Scientist: One arginine stands out on this target, a GCN5-related N-acetyltransferase from Actinomycetota, because a turn of the starting minibinder folds around it.

The target sequence is: MTGSGRGHRRGAAPGTPADQAGPRGPSGVRLTRRLRLDPIGPEHARELWRLHRDPGVARWYGGRWTRGEAWESALHMERAWETDGVHKWIAHDRWTGELVGRGGLSRAVVDSLWCLEVGWAVRECFWGLGYASEIGRAGLEFAFDHLGADEVVSFTEVHNLRSRAVMERLGFGYAREIRHGGEPFALYLIRRP

The starting binder is: MSDVPESSKLLLRNRFFDIYRDENGVYTVYQARGLSPEDKARQIAEARRALDAYTEQERRRRA

In silico complex, binder last:
């Protein structure tokens, strides 16, 4: 019972450095019912650029991104994954490989307080099919079940009715209006069940 | 503190990661820490391949 397979694997090539790695923790790589979710990094910069040219996405995320903006965002997200163990995912349909969107968690500051937030950006051709909810739910599960968070926030421009509806379907409660970049945003909150 | 929900089942364990699947069909990867950049790249590639294999396995069941 003691010393099953663990001790017998020491020094095996090429796994020697990995045998001395620290304890395992949650990775961002996941499968949901329809999606493969991968932590965003520089290899996704072109897909991020394509996503942020989608009219439905660009409307709510500061217009269309340049290639440089997509690259810098991808680098930032990779660093956040490395530093914090959590950030956004790129989302592909697990069955077809098609880019669906991006979303998931990030650390944010709201009213000078650090929060864990969840969000999503889904290509317009995939709207109305529950993909934003699926991404958001994966984010909530990661936050509550794997990161041990007590609560998660989500916020969007007050007129982004689609995203607010997703927040409500995910079980968020409306908290209050906030200012973000000089614009009014609706802040929603959900506590760990 | 449990990092893995009680309902999750271990599917694969190797030097780089564990893969669990819960009752809802969600797969979660738990990765080794402190990997060299080369080993981290291999971990990502191997985890991706394993998850793709599970997806193909499920595709066959649904066909």
């Amino acid at each position: 019972m003691t010393g099953s397979g663990r001790g017998h694997r020491r020094g095996a090539a090429p796994g020697t450095p990995a045998d001395q790695a620290g304890p395992r923790g949650p990775s961002g790589v996941r499968l949901t019912r329809r999606l493969r979710l991968d932590p965003i990094g520089p290899e996704h910069a072109r897909e991020l650029w394509r996503l942020h040219r989608d009219p439905g996405v660009a409307r709510w995320y500061g217009g269309r991104w340049t290639r440089g903006e997509a690259w810098e965002s991808a680098l930032h997200m990779e660093r956040a994954w490395e530093t914090d163990g959590v950030h956004k995912w790129i989302a592909h349909d697990r069955w077809t490989g098609e880019l669906v969107g991006r979303g998931g968690l990030s650390r944010a500051v709201v009213d000078s307080l650090w929060c864990l937030e969840v969000g999503w950006a889904v290509r317009e051709c995939f709207w109305g099919l529950g993909y934003a909810s699926e991404i958001g739910r994966a984010g909530l599960e990661f936050a509550f079940d794997h990161l041990g968070a007590d609560e998660v926030v989500s916020f969007t421009e007050v007129h982004n009715l689609r995203s607010r509806a997703v927040m409500e379907r995910l079980g968020f409660g409306y908290a209050r209006e906030i200012r973000h970049g000089g614009e009014p945003f609706a802040l929603y909150l959900i506590r760990r069940p | 503190m449990s990092d893995v929900p009680e309902s999750s089942k271990l599917l694969l364990r190797n030097r780089f990661f564990d893969i669990y699947r819960d009752e809802n069909g969600v797969y979660t990867v738990y990765q080794a820490r402190g990997l060299s950049p080369e080993d981290k790249a291999r971990q990502i590639a191997e985890a991706r391949r394993a998850l793709d294999a599970y997806t193909e396995q499920e595709r066959r069941r649904r066909a």

How do the two meet?

Colleague: Every structure and change in binding here is a computer prediction, with no measurement behind it. That arginine is target R24, which hydrogen-bonds to the backbone of binder N14, R15 and F17 and forms a salt bridge with binder D18. The binder's third strand pairs with the target backbone between G25 and L31, while its helix lies against target L31, R36, R94 and W95. Each step mutates the incumbent, meaning the best binder so far.

Scientist: The first step is R15N+Q31L. What happens?

Colleague: Binder R15, in the turn, bonds through its backbone to target R24. Binder Q31, on the third strand, pairs with target G25 and rests against S27. The variant ranks far worse, and the model cannot place it reliably. Since asparagine and leucine could both make those backbone bonds, a change in local shape may be responsible, but the two mutations are not separated.

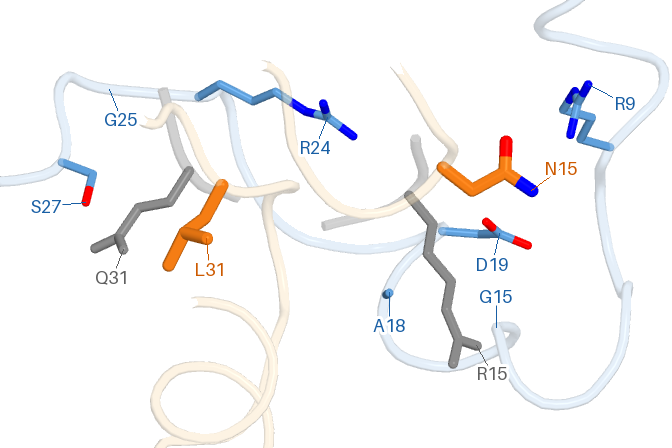
R15N+Q31L near target D19, R24, G25 and S27, with old side chains gray, new ones orange and target residues blue. The close-ups each come from a single predicted structure, whose polar contacts are dashed; the text follows the consensus of the predictions, so the two can differ.

Scientist: What about F17R+V26R?

Colleague: On the second strand, binder F17 offers its backbone to target R24. On the third, V26 only grazes target R30, L31, T32 and E141. By the model, this pair is far less likely to bind, and no dependable complex emerges. Exchanging two hydrophobic side chains for charges could disturb the binder's small sheet or repel this arginine-rich site.

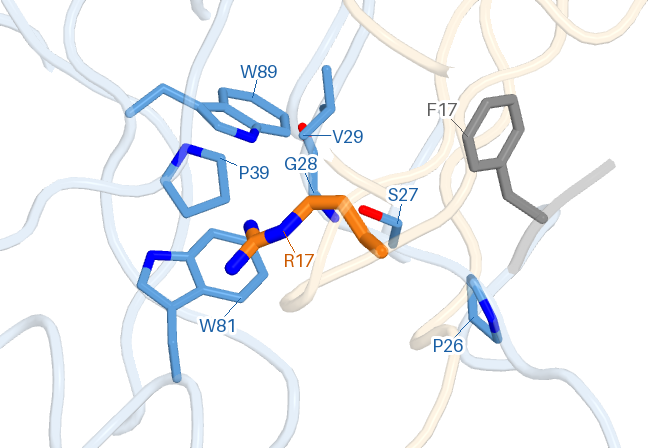
F17R, with target residues including P26, S27, G28 and V29.

Scientist: How does R13F+R33E fare?

Colleague: Binder R13, on the first strand, sits near the like charge of target R24. Binder R33, in a loop, bonds backbone to backbone with target G22 and leans on G25. The result is inferior by the score, with its placement uncertain. Any relief of repulsion at position 13 seems outweighed, though either mutation could carry the cost.

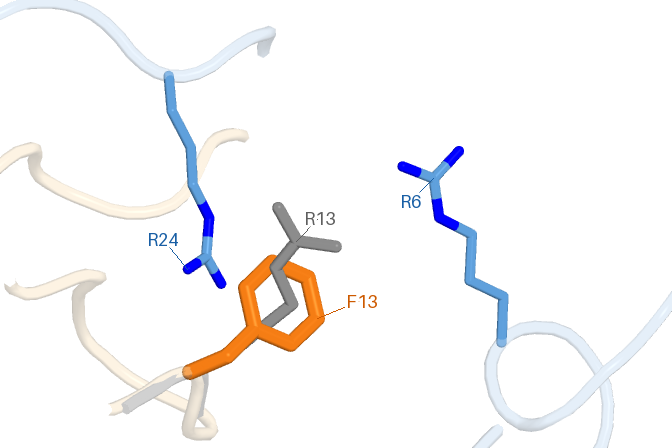
R13F beside target R6 and R24.

Scientist: And Q31A, which trims the binder side chain resting on target S27?

Colleague: It ranks about the same, so the start remains the incumbent. Binder A31 keeps the backbone bond to target G25 and gives up the S27 contact, while binder L51 gains packing against target V29. The glutamine side chain appears dispensable.

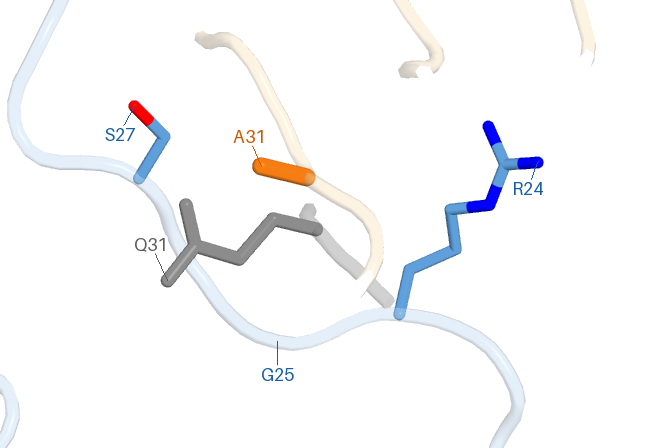
Q31A alongside target R24, G25 and S27.

Scientist: What does D3Q do?

Colleague: D3 lies in the binder's opening loop and just brushes target R24, D145 and H146. The variant is level with the incumbent by the score and is not kept. Glutamine still skims D145 and H146, which suggests that the charge at this edge matters little.

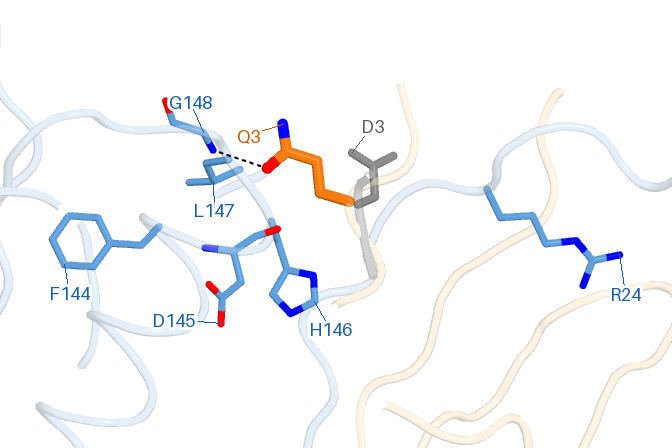
D3Q with target R24 and the stretch from F144 to G148.

Scientist: Suppose the mutation is F17D, putting an acid where the binder's backbone meets target R24.

Colleague: That design ranks far worse and has no trustworthy pose. An acid near arginine sounds attractive, but the original bond comes from the main chain. The phenyl ring may support the structure that positions this backbone, which would also fit the result for the pair containing F17R.

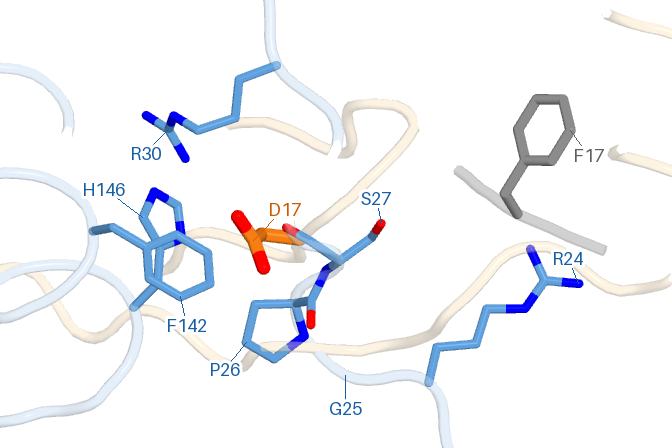
F17D among target R24, P26, R30, F142 and H146.

Scientist: Where does R13Q+R42W land?

Colleague: Binder R13 is the positive charge near target R24, and R42, on the binder's helix, has no lasting contact with the target. The combination is far inferior by the score, and its position is unresolved. Both variants that replace R13 lose ground, so it may have a structural role, but each carries another mutation that could explain the loss.

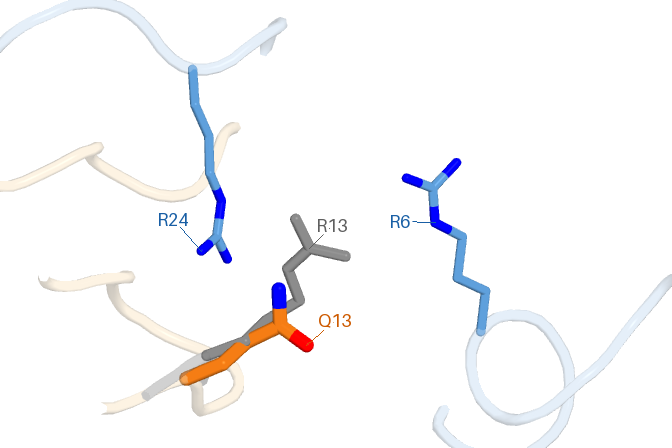
R13Q near target R6 and R24.

Scientist: What about D3S, back at the binder position that brushes target R24, D145 and H146?

Colleague: By the model, it is about as likely to bind as the start, which stays in place. Serine retains only a faint touch on target D145. Together with D3Q, this suggests a peripheral position that accepts different polar residues.

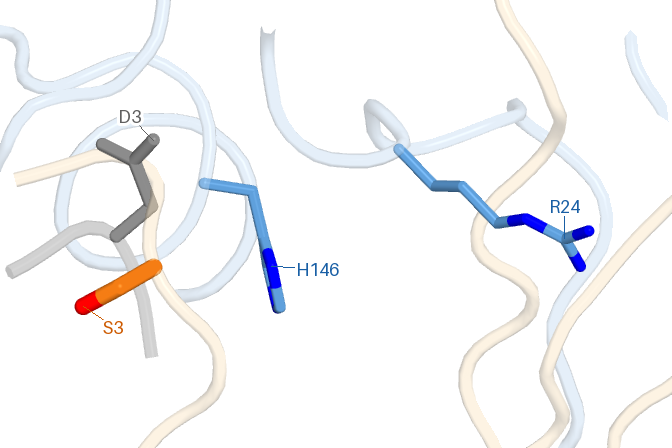
D3S with target R24 and H146.

Scientist: Y30H exchanges one aromatic ring for another. What follows?

Colleague: Binder Y30, on the third strand, lies against target G25, P26 and H146 and hydrogen-bonds to H146. With histidine, the design ranks far worse. The model finds no convincing arrangement, plausibly because the smaller, more polar ring cannot cover the glycine and proline while also reaching target H146.

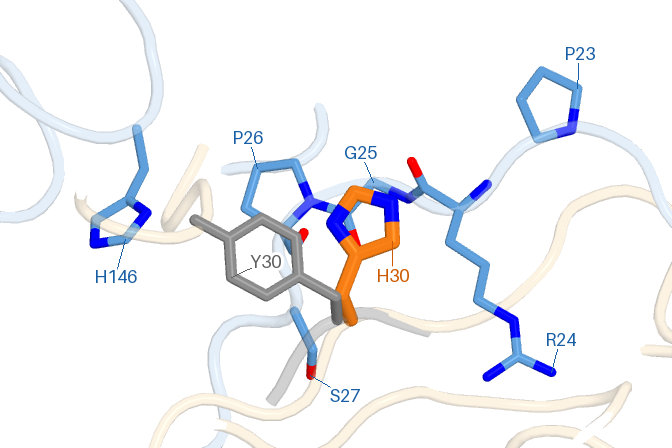
Y30H beside target P23 through S27 and H146.

Scientist: How about N14K+Q31A?

Colleague: Binder N14, on the first strand, bonds through its backbone to target R24, and Q31 contacts target G25 and S27. This variant is more likely to bind, by the model, and becomes the incumbent. K14 and A31 keep their backbone bonds, while the packing of position 31 on S27 goes. Because Q31A alone changes little, the gain probably comes from N14K, by itself or in concert with the alanine. The contacts do not show why.

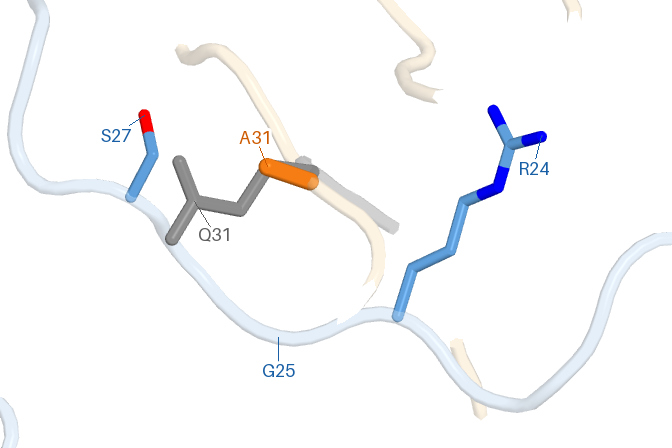
The Q31A mutation of N14K+Q31A, with target R24, G25 and S27.

Scientist: With those two carried forward, what does K40M do?

Colleague: K40, on the binder's helix, forms a salt bridge with target E82. The mutant is superior by the score, so M40 is kept. Methionine makes no consistent target contact, and binder V29 stops packing against target S27, so the interface offers no clear explanation. Methionine may suit the helix, and an exposed salt bridge can be worth little because water solvates both charges well.

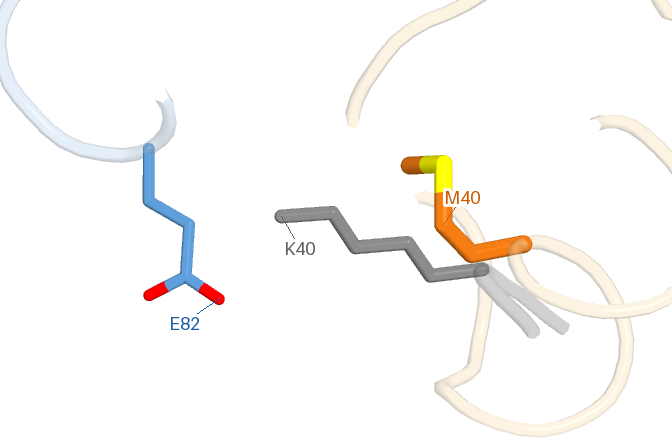
K40M and target E82.

Scientist: And I44K, one turn along that helix?

Colleague: Binder I44 has no persistent partner on the target. The lysine version ranks better and takes over as the incumbent. K44 has no regular partner either, and binder R48 loses a salt bridge that it makes with target D38 in the preceding design. These contacts do not account for the gain, although lysine may be more comfortable than isoleucine if the position faces water.

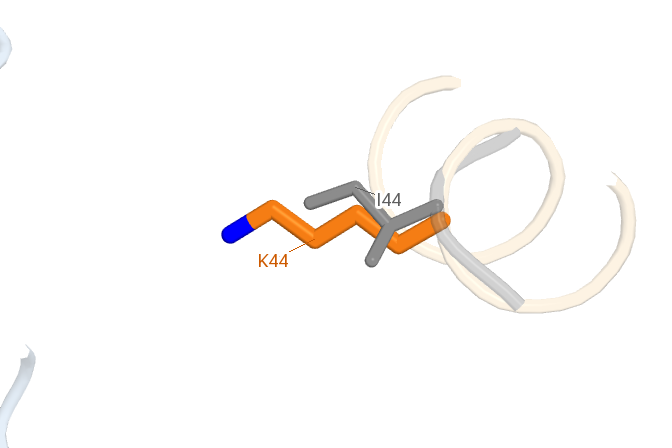
I44K on the binder, with no target residue near enough to be drawn.

Scientist: What comes of D18K?

Colleague: Binder D18, on the second strand, sits against target R24 and forms a salt bridge with it. Reversing the charge makes the design far less likely to bind, by the model, and leaves it without a reliable pose. The likely reason is that lysine removes the arginine's counter-charge and puts repulsion in its place.

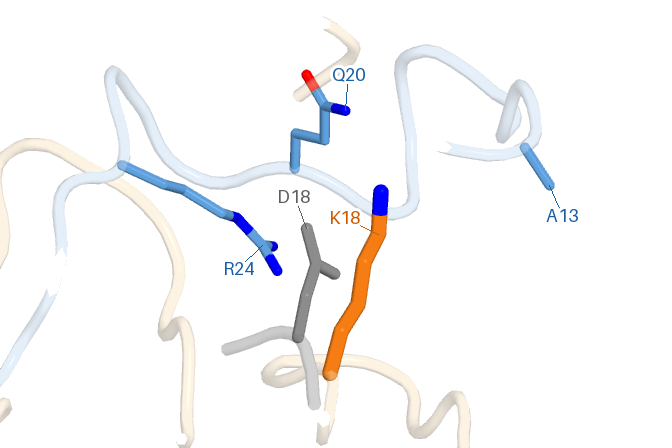
D18K near target A13, Q20 and R24.

Scientist: L51I swaps isomers. How does that compare?

Colleague: L51 reaches from the binder's helix to target L31. Isoleucine is far inferior by the score, and its contacts cannot be assigned with confidence. It branches closer to the backbone and favors helices less, so I infer that this spot needs leucine's shape as well as its hydrophobicity.

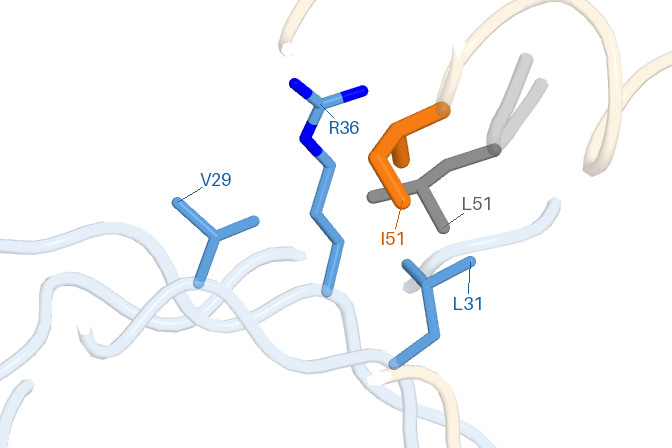
L51I with target V29, L31 and R36.

Scientist: What about T55D+E58D, farther along the helix?

Colleague: Binder T55 hydrogen-bonds to target R94 and nestles against R94 and W95. Binder E58 forms a salt bridge with R94 and also touches W95. The double mutant ranks far worse. Both aspartates pair with target R94, and D58 still touches W95, but position 55 loses its packing and binder R59 loses its bond to the W95 backbone. Charge pairing apparently cannot make up for the altered fit, and aspartate is also a poor helix former.

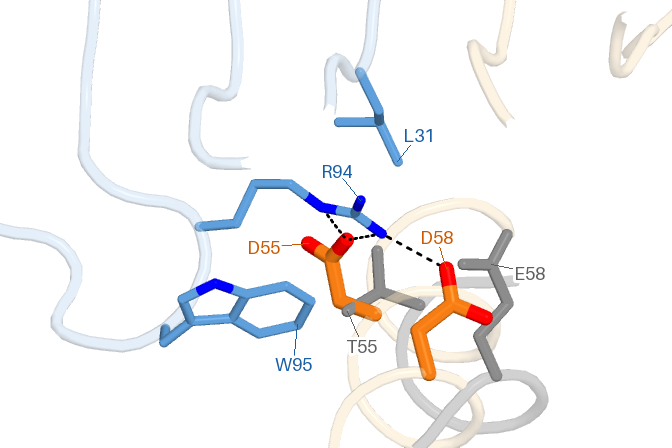
T55D+E58D beside target L31, R94 and W95.

Scientist: And T55D alone, changing only the threonine that lies against target R94 and W95?

Colleague: By the model, it too is far less likely to bind than the incumbent. Here D55 keeps the packing and forms a salt bridge with target R94, but binder E58 loses its own bridge, and binder R33 loses a backbone bond to target P23. So T55D suffices for a large loss, while the effect of E58D alone remains unknown. In both variants, aspartate may weaken the helix or crowd the neighboring acids.

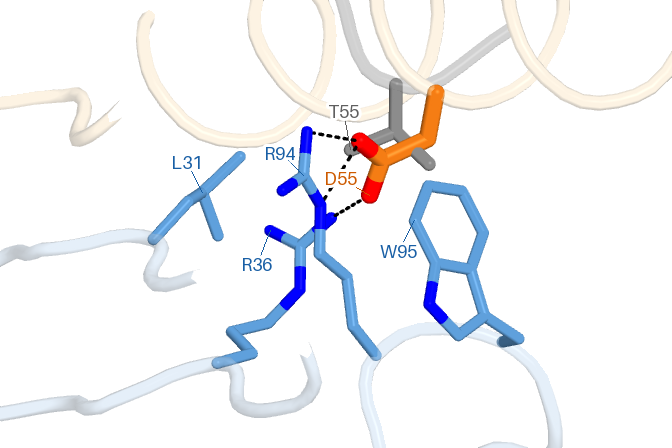
T55D with target L31, R36, R94 and W95.

Scientist: What happens with Y30I?

Colleague: In the incumbent, binder Y30 touches target R24, G25, P26 and H146 and hydrogen-bonds to that histidine. The score puts isoleucine far below it. I30 reaches only G25 and P26. Binder K14 and F17 lose their bonds to target R24, and binder P5 leaves H146, although binder D3 picks up contacts with target P26 and H146. Taken with Y30H, this suggests that tyrosine's long ring and hydroxyl help organize the surrounding interface.

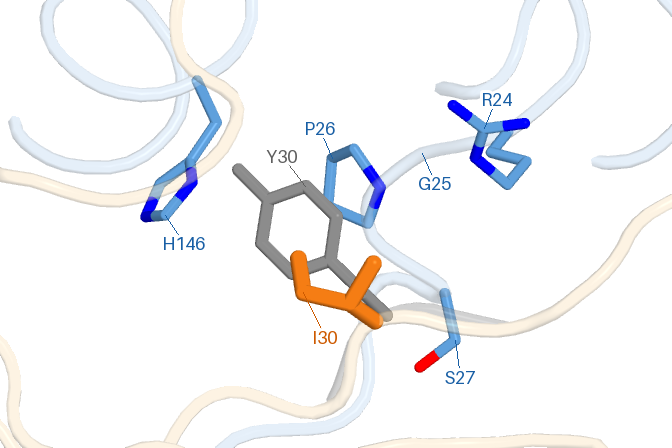
Y30I among target R24, G25, P26, S27 and H146.

Scientist: How does F16Y+A32G turn out?

Colleague: F16, in the binder's turn, rests on target A21. Binder A32, on the third strand, lightly touches target A21, P23 and R24. The pair ranks far worse, with no well-defined complex. The added hydroxyl might fit poorly, or glycine might loosen the strand, but this step cannot distinguish them.

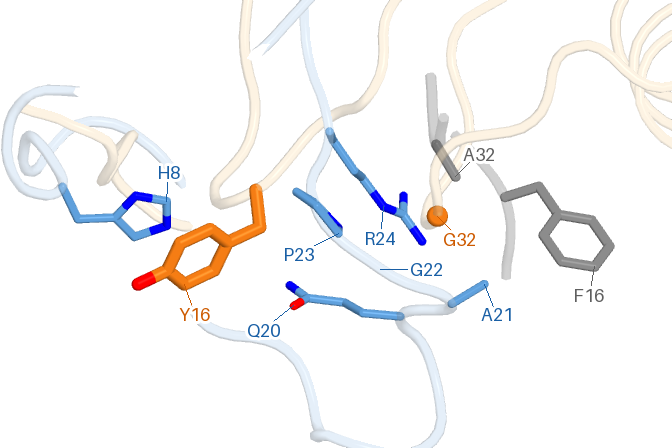
F16Y+A32G near target H8 and Q20 through R24.

Scientist: Which design comes out best overall?

Colleague: The one carrying N14K+Q31A+K40M+I44K, which ranks far better than the start and has a confidently predicted interface.

Its sequence is: MSDVPESSKLLLRKRFFDIYRDENGVYTVYAARGLSPEDMARQKAEARRALDAYTEQERRRRA

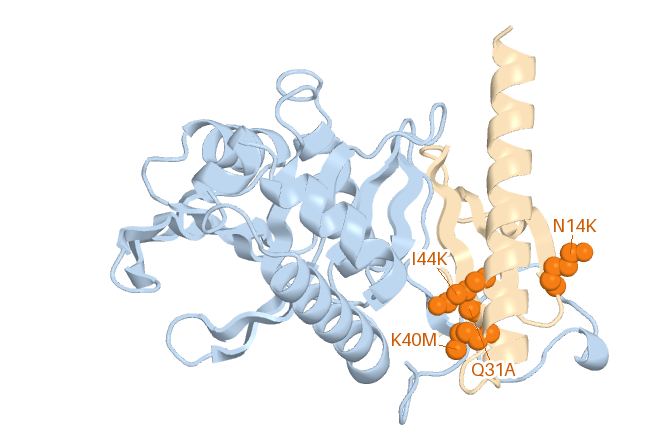
The whole final complex, with the target pale blue, the binder pale orange and the side chains of N14K+Q31A+K40M+I44K as orange spheres.

Scientist: What does this target want from a binder, then?

Colleague: The predictions favor a turn that surrounds target R24 with backbone hydrogen bonds from binder positions 14, 15 and 17, supported by phenylalanine at 17 and an acid at 18. They favor a strand paired along target G25 to L31, with tyrosine at binder position 30 spanning target P26 and H146. Alanine is enough at binder position 31. On the helix, they favor leucine at 51 against target L31 and threonine at 55 against R94 and W95. The best design also keeps acids at 52 and 58, facing target R36 and R94.

The modelled gains come with lysine at binder position 14, methionine at 40 and lysine at 44, none of which adds a steady target contact. The changes to avoid are a charge at 17, a positive residue at 18, histidine or isoleucine at 30, isoleucine at 51 and aspartate at 55, even though that aspartate offers a new salt bridge.